A nanobody on a small bacterial domain: what each edit did at the interface

Target, the DUF2188 domain-containing protein from an unclassified Phenylobacterium (possibly one domain of a longer protein): MADYALFSRGQIWTLHCSLGWVRGYSTRTDALEAMTLALKGDPSAAAARLLLQDETGLVTSPPPHAFLQPG
Starting binder, a nanobody of 114 residues: QVQLVETGGGLVQPGGSLRLSCTASGFISSNAFLTWYRQAPGKQRELVAVILGSEGEANYTDSVRGRFTISRDNTKNMVYLQMNSLKPEDTAVYYCNVFGSSSWGQGTQVTVSS

In silico complex, binder last:
Amino acid sequence: MADYALFSRGQIWTLHCSLGWVRGYSTRTDALEAMTLALKGDPSAAAARLLLQDETGLVTSPPPHAFLQPG
Amino acid sequence: QVQLVETGGGLVQPGGSLRLSCTASGFISSNAFLTWYRQAPGKQRELVAVILGSEGEANYTDSVRGRFTISRDNTKNMVYLQMNSLKPEDTAVYYCNVFGSSSWGQGTQVTVSS
Repeated sequence: MADYALFSRGQIWTLHCSLGWVRGYSTRTDALEAMTLALKGDPSAAAARLLLQDETGLVTSPPPHAFLQPG
Repeated sequence: QVQLVETGGGLVQPGGSLRLSCTASGFISSNAFLTWYRQAPGKQRELVAVILGSEGEANYTDSVRGRFTISRDNTKNMVYLQMNSLKPEDTAVYYCNVFGSSSWGQGTQVTVSS
């Protein structure tokens, strides 16, 4: 079961997966899209913990269903 | 599986300060995300703060930003939470955790009350 963390590091947004990988993106939107795609491919996604830094530097932990909308 | 022990909780008046400590047993990567959560009676466990790796980069929820400081000592496998300007709504059991772990310690009770 994978958890995800998204944080800004300089001008790069890094998406961390608890299974051990890290990927960099030039925008927060691109990182969130990648996270969303990973969640949609995971049958256990409803149990994932998300740690998401916003553009102001605050961290939140929203439930994954916010990212699992149809469409 | 990492075992975590939280200490430093106590009873404090509003406006007071406390410093919580967390000792981890077992291996924790210097690049791991270390977190503090808290759980008030009758409420769900909620995130408080996170620190990434040895760089000491820290992020906070809105409710504690400016009042709490998370830090870590990689040489001692320790995580700290400095809590200043404490309010009654900070009353909770505080837990430290490693990102991706479902293993929780017993926590340490913080009570802010006159």

Numbering runs sequentially along each chain shown, so the binder's numbers are not a standard antibody scheme. Both chains have a residue 59, so I say whose is meant.

The structures and outcomes here are all computed; they are likely, but nobody has verified them at the bench.

The site is mostly β-strand surface on the target. Its greasy part is A5, F7, L51, L58 and V59. Around that lie charged groups: D3 in a loop, and R9 and R49 on strands. In the starting model, the binder's F33 (CDR1) packed against A5, F7 and H16, and V50 (CDR2) against F7 and V59. N59 (CDR2) touched the same pair and hydrogen-bonded to the backbone of G57. F99 (CDR3) covered D3, Y4, A5, S18 and L51. Nearby, N97 and the backbone of S101 hydrogen-bonded to R49. Framework residues L47, Y60, T61, D62 and R65 lined the edge near L58 and V59.

Step 1 made two edits, F33V in CDR1 and V50F in CDR2. The predicted outcome of F33V with V50F was a large loss of binding to the target. Both old side chains had packed on F7. The model could not place the new ones reliably, so their contacts can't be read. Swapping sizes at two neighboring greasy positions probably upset the fit, though the pair can't be split. The start remained the current lead.

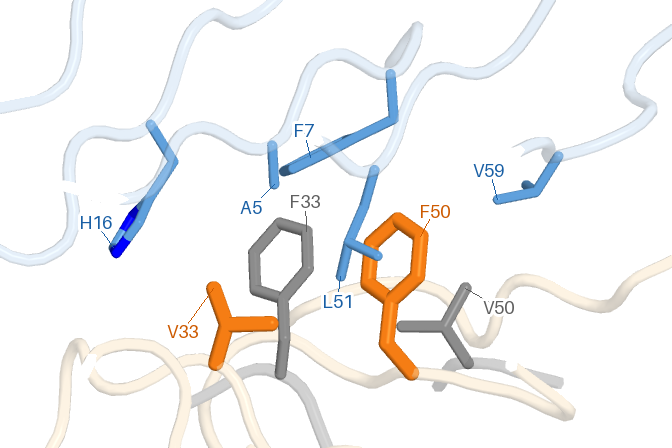
Close-up of F33V and V50F, with the old side chains gray, the new ones orange and target residues A5, F7, H16, L51 and V59 blue. Each close-up shows one of several predicted models, with close polar atoms joined by dashes; the text follows the consensus of the predictions, so the two can differ.

Step 2 was S101N in CDR3. S101N vs. the current lead: predicted to be weaker. The backbone hydrogen bond from position 101 to R49 survived. Elsewhere N97 lost its hydrogen bond to R49 and R65 its packing on L58, while L47 gained T60 and F99 gained H16 and C17. With contacts both lost and won, they don't settle the cause. The edit was dropped.

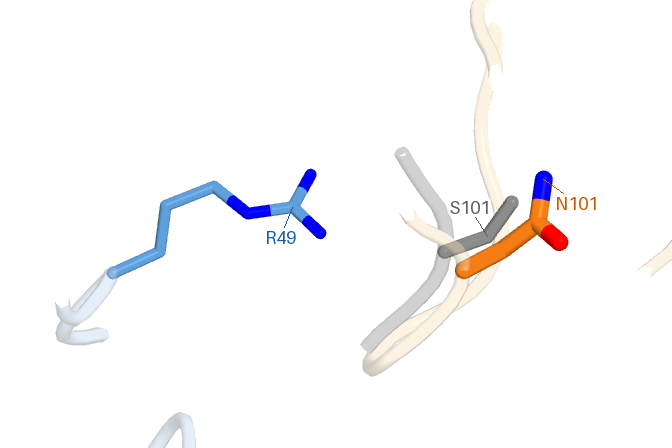
Close-up of S101N beside target residue R49.

Step 3 combined F33N in CDR1 with V98D and S101E in CDR3. Applied to the current lead, F33N, V98D and S101E together were predicted to disfavor binding strongly. F33 had sat on A5, F7 and H16, V98 had only grazed R49, and S101 had bonded to R49 through its backbone. No trustworthy placement came out for the variant. A polar asparagine is a poor match for the greasy surface under F33, which may have contributed. The lead was unchanged.

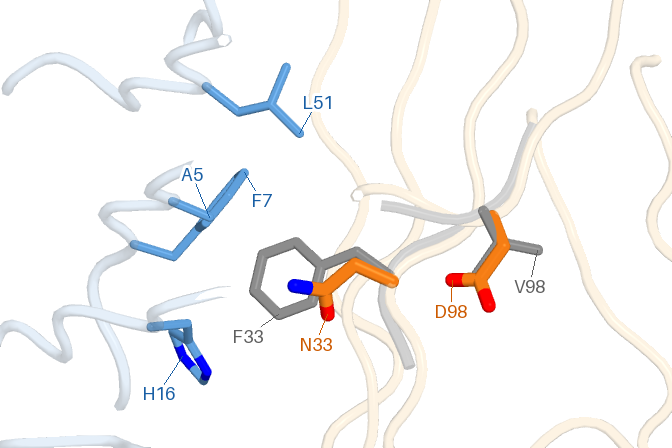
Close-up of F33N and V98D, the variant laid onto the earlier design's pose, with target residues A5, F7, H16 and L51.

Step 4 paired N59G in CDR2 with F99Y in CDR3. The predicted outcome of N59G with F99Y was a loss of binding to the target. G59 kept only light touches on F7 and V59 and lost the hydrogen bond to G57. Y99 stayed on D3 and L51, added R49 and a hydrogen bond to its backbone, but let go of Y4, A5 and S18. The lost contacts at both positions probably outweighed the new bond; neither edit can be blamed alone. The lead stood.

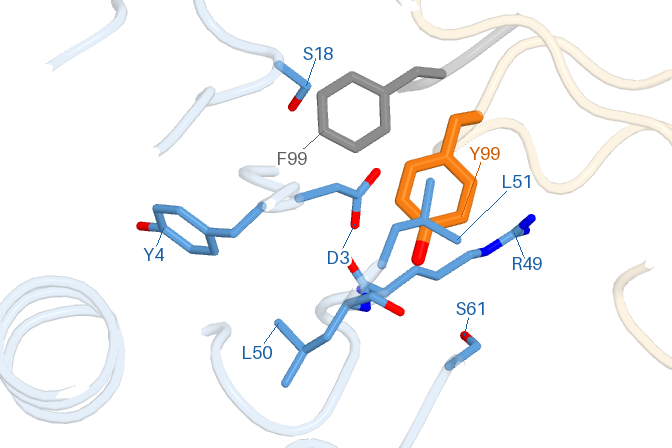
Close-up of F99Y with target residues D3, Y4, S18, R49, L50, L51 and S61.

Step 5 made V50N in CDR2 and G100Y in CDR3. V50N with G100Y vs. the current lead: predicted to be far weaker. V50 had packed on F7 and V59, while G100 lay lightly against D3, S18 and R49. The new arrangement was too uncertain to interpret. Asparagine is polar where valine was greasy, and tyrosine is bulky where glycine had no side chain; either could have hurt. Neither edit was kept.

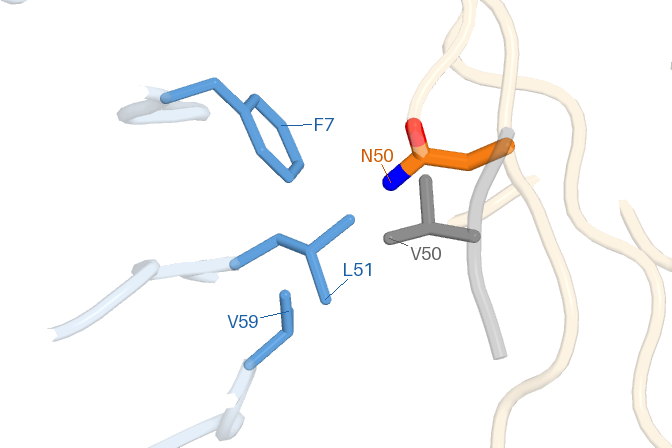
Close-up of V50N with target residues F7, L51 and V59.

Step 6 tried T35S in CDR1 with N59Q in CDR2. Applied to the current lead, T35S with N59Q was predicted to disfavor binding strongly. T35 had only brushed L51, and S35 had no steady contact. Q59 held the target's V59 and gained a hydrogen bond to Q53, but lost F7 and the bond to G57. Losing the packing on F7 may have mattered, yet the listed changes look modest for so large a drop. The lead was kept.

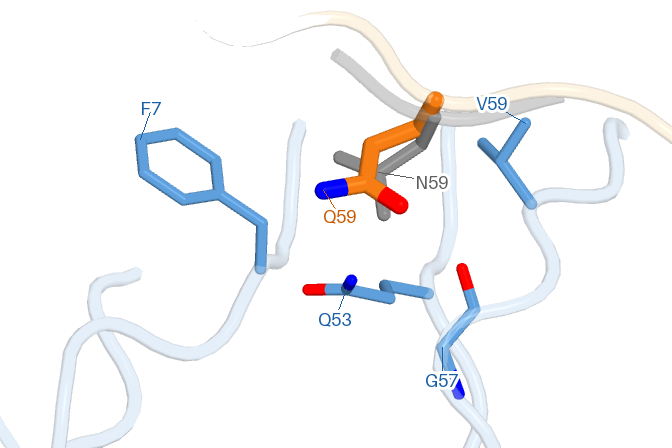
Close-up of N59Q with target residues F7, Q53, G57 and V59.

Step 7 was E55G in CDR2. The predicted outcome of E55G was no real change in binding to the target. E55 had made only slight contact with R9, and G55 made none that lasted. So weak a contact probably had little to lose, despite the opposite charges. The edit was not carried forward.

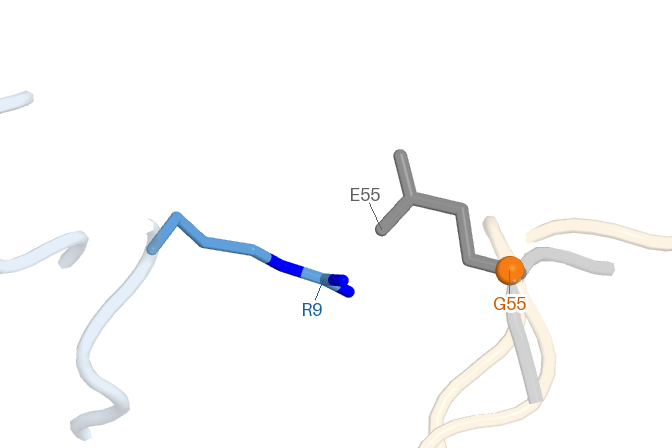
Close-up of E55G beside target residue R9.

Step 8 joined E55D in CDR2 to G100D in CDR3. E55D with G100D vs. the current lead: predicted to be far weaker. Position 55 had barely met R9; G100 was close to D3, S18 and R49. The model gave no dependable contacts for either aspartate. At 100, a new side chain, negatively charged and close to D3, is a plausible problem, though R49 is near as well. The lead did not move.

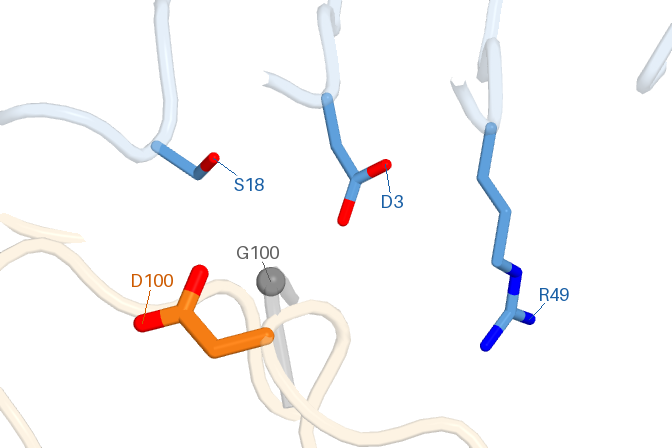
Close-up of G100D with target residues D3, S18 and R49.

Step 9 put N59D in CDR2 together with F99Y in CDR3. Applied to the current lead, N59D with F99Y was predicted to disfavor binding strongly. N59 had packed on F7 and V59 and bonded to G57; F99 had covered D3, Y4, A5, S18 and L51. Neither replacement could be placed with confidence. A charged aspartate beside F7 and V59 would likely be unwelcome, but the tyrosine may share the blame. Both edits were dropped.

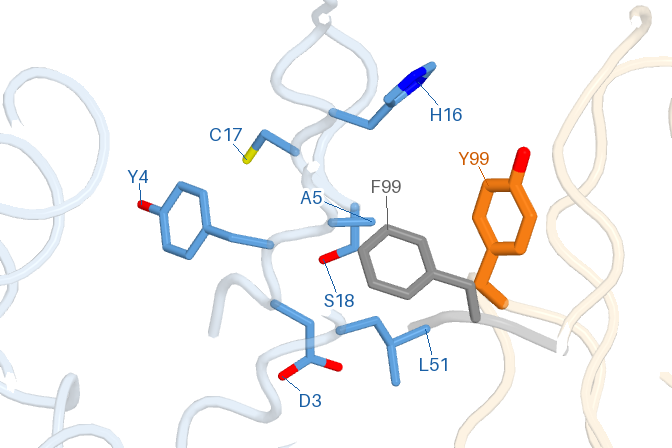
Close-up of F99Y, the variant laid onto the earlier design's pose, with target residues D3, Y4, A5, H16, C17, S18 and L51.

Step 10 changed one residue, F99I in CDR3. The predicted outcome of F99I was a large loss of binding to the target. F99 had packed across D3, Y4, A5, S18 and L51, and the model found no reliable position for I99. Isoleucine is greasy too, so the likely shortfall is the broad, flat aromatic ring. The lead still had F99.

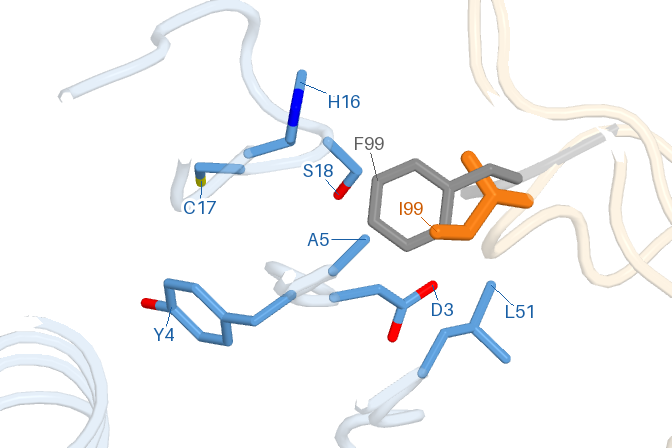
Close-up of F99I, the variant laid onto the earlier design's pose, with target residues D3, Y4, A5, H16, C17, S18 and L51.

Step 11 made F33S in CDR1, L52I in CDR2 and F99M in CDR3. F33S, L52I and F99M together vs. the current lead: predicted to be far weaker. This removed both phenylalanines, one from A5, F7 and H16, the other from the patch around L51; L52 had no steady contact to lose. The variant's contacts were unresolved. Losing two aromatic side chains at once probably cost a good deal, but the shares are unknown. Nothing was carried forward.

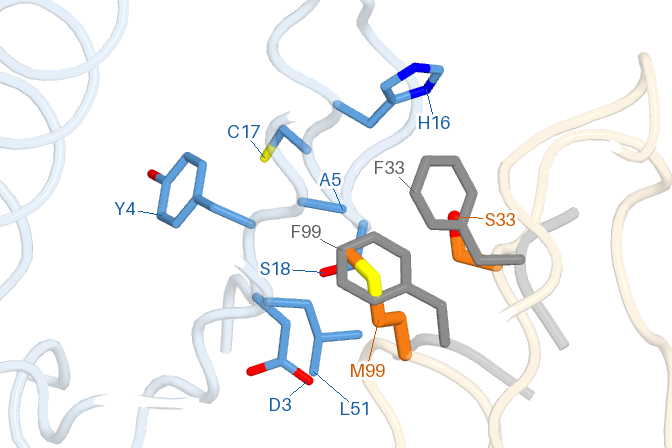
Close-up of F33S and F99M with target residues D3, Y4, A5, H16, C17, S18 and L51.

Step 12 combined F33I in CDR1 with G100M and S102A in CDR3. Applied to the current lead, F33I, G100M and S102A together were predicted to disfavor binding strongly. F33 had packed on A5, F7 and H16; G100 and S102 had made only light contact, the latter with R49. Again the pose was too unsure to read. Methionine's bulk at 100 is one possible cause among three edits. The lead was retained.

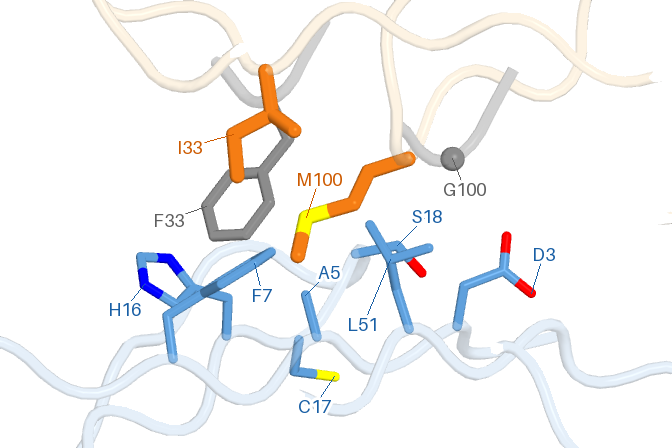
Close-up of F33I and G100M with target residues D3, A5, F7, H16, C17, S18 and L51.

Step 13 was G100Q in CDR3, alone. The predicted outcome of G100Q was a large loss of binding to the target. G100 had rested lightly against D3, S18 and R49, and Q100 could not be placed with any certainty. With no other edit involved, the likeliest reason is that there is little room for a side chain here. G100 stayed.

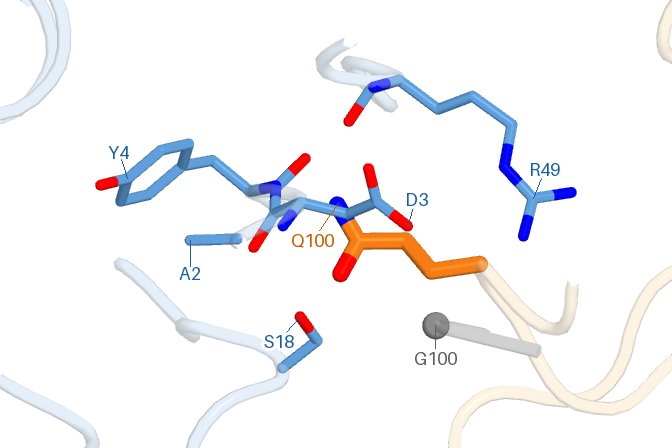
Close-up of G100Q, the variant laid onto the earlier design's pose, with target residues A2, D3, Y4, S18 and R49.

Step 14 was S102R in CDR3. S102R vs. the current lead: predicted to be stronger. S102 had only skimmed R49. R102 packed on M1, formed a salt bridge with D3 and hydrogen-bonded to the backbone of A47, while G100's backbone gained a hydrogen bond to D3. The opposite charge on D3 probably paid for having R49, a like charge, close by. S102R became part of the new lead.

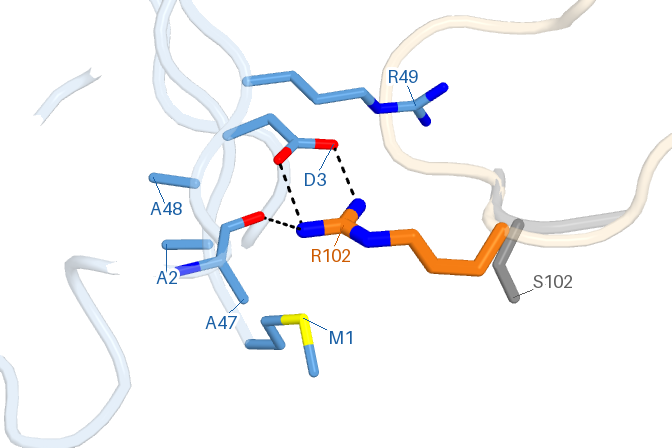
Close-up of S102R with target residues M1, A2, D3, A47, A48 and R49.

Step 15 made three edits in CDR2: E55D, E57D and N59G. Applied to the current lead, E55D, E57D and N59G together were predicted to favor binding. In this lead E55 already had a salt bridge with R9; D55 kept it, and D57 added a second where E57 had had no steady contact. G59 gave up the packing on F7 and V59 and the bond to G57. The extra negative charge facing R9 is the likeliest benefit, though the edits weren't separated. All three joined the lead.

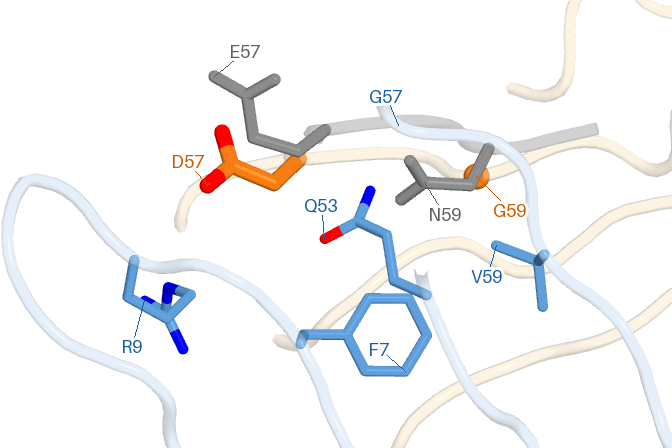
Close-up of E57D and N59G with target residues F7, R9, Q53, G57 and V59.

Step 16 paired F33L in CDR1 with G59V in CDR2. The predicted outcome of F33L with G59V was a gain in binding to the target. L33 still packed on F7 and H16 but gave up A5. The binder's new V59 packed on F7, Q53 and the target's V59, where glycine had barely touched. Restoring a greasy side chain there probably helped; what F33L added is unclear. Both edits were carried forward.

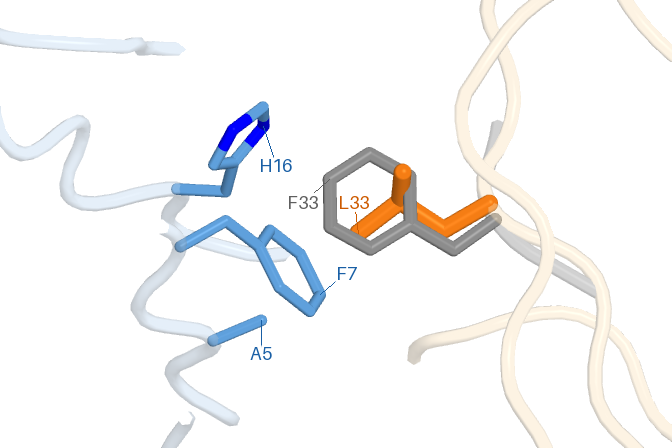
Close-up of F33L with target residues A5, F7 and H16.

Step 17 returned to CDR3 with G100L. G100L vs. the current lead: predicted to be far weaker. L100 did pack on D3, R49 and L51, but L47 lost S61, the binder's V59 lost Q53 and T61 lost the target's V59. Leucine's bulk probably disturbed the fit elsewhere, so the contacts it won locally didn't pay. The lead kept G100.

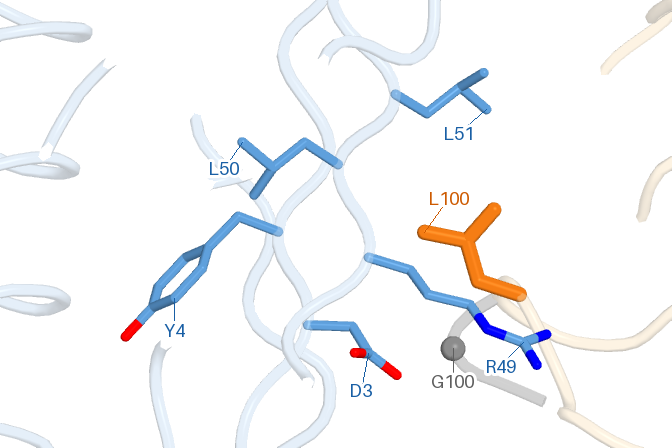
Close-up of G100L, the old binder laid onto the new pose, with target residues D3, Y4, R49, L50 and L51.

Step 18 tried S101N again, now on the improved lead. Applied to the current lead, S101N was predicted to be binding-neutral. The backbone hydrogen bond to R49 was again intact, and R102 picked up packing on M1. Since the bond doesn't depend on the side chain, a small effect is reasonable; the contacts don't show why the same edit had looked worse earlier. S101 was kept.

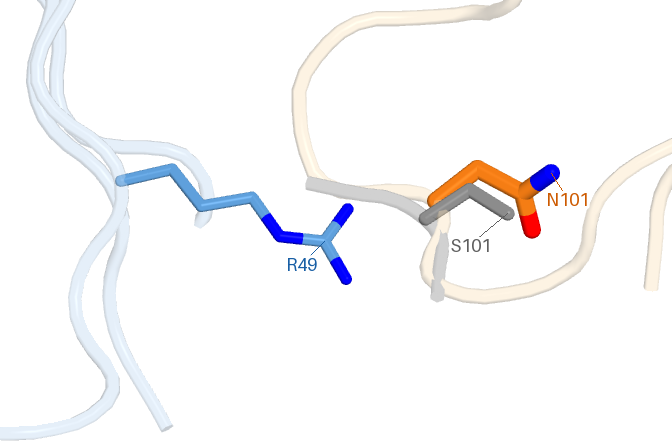
Close-up of S101N beside target residue R49.

Step 19 made V59N in CDR2 and F99S in CDR3. The predicted outcome of V59N with F99S was a large loss of binding to the target. The binder's V59 had packed on F7, Q53 and the target's V59, and F99 on D3, Y4, A5, H16, C17, S18 and L51. The variant had no pose worth reading. Putting small or polar groups in two greasy contacts probably hurt, in unknown proportions. The lead from step 16 therefore remained the best design overall, predicted to bind far better than the start. It carries F33L, E55D, E57D, N59V and S102R.

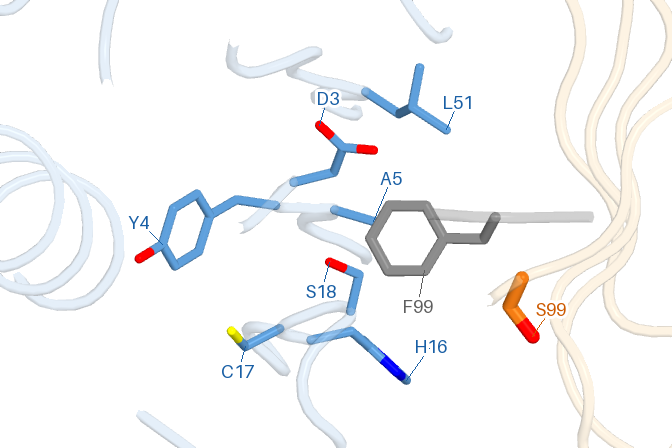
Close-up of F99S, the variant laid onto the earlier design's pose, with target residues D3, Y4, A5, H16, C17, S18 and L51.

Final binder: QVQLVETGGGLVQPGGSLRLSCTASGFISSNALLTWYRQAPGKQRELVAVILGSDGDAVYTDSVRGRFTISRDNTKNMVYLQMNSLKPEDTAVYYCNVFGSRSWGQGTQVTVSS

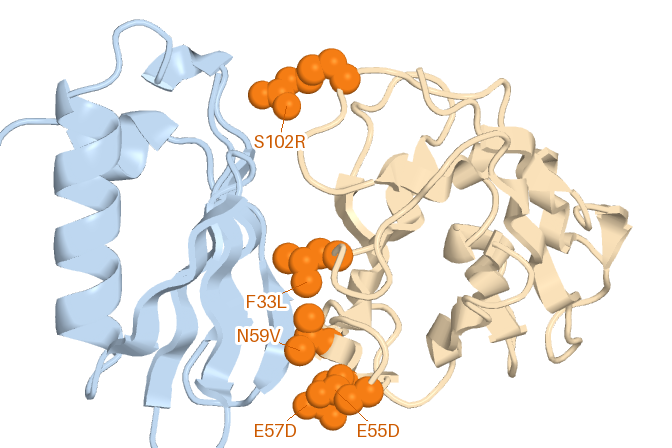
The whole final complex, with the target pale blue, the binder pale orange and the side chains that differ from the start as orange spheres.

What the predictions favor for this target is a greasy center with charges matched around it. F99 carries the CDR3 side, covering the patch from D3 to L51. Isoleucine alone failed there, and tyrosine, methionine and serine did no better in combinations, so phenylalanine is the safe choice. Position 33 wants a greasy side chain that reaches F7 and H16. Phenylalanine and leucine both served, while the sets containing valine, isoleucine, asparagine or serine fell short, always with other edits present. V50 is best left greasy, on the thinner evidence of two paired edits. At binder position 59, valine fits F7 and the target's V59; glycine was tolerated in one set, and aspartate and glutamine came only in losing ones.

Around that center, the predictions favor acidic residues at 55 and 57 facing R9, and an arginine at 102 reaching D3. The arginine was tested alone; the aspartates were not. At 101, the backbone does the work on R49, so there is little reason to change the side chain. Above all, avoid any side chain at 100: glutamine and leucine each failed alone, and tyrosine, aspartate and methionine failed in company. New contacts at one spot are worth little if they loosen the rest of the interface.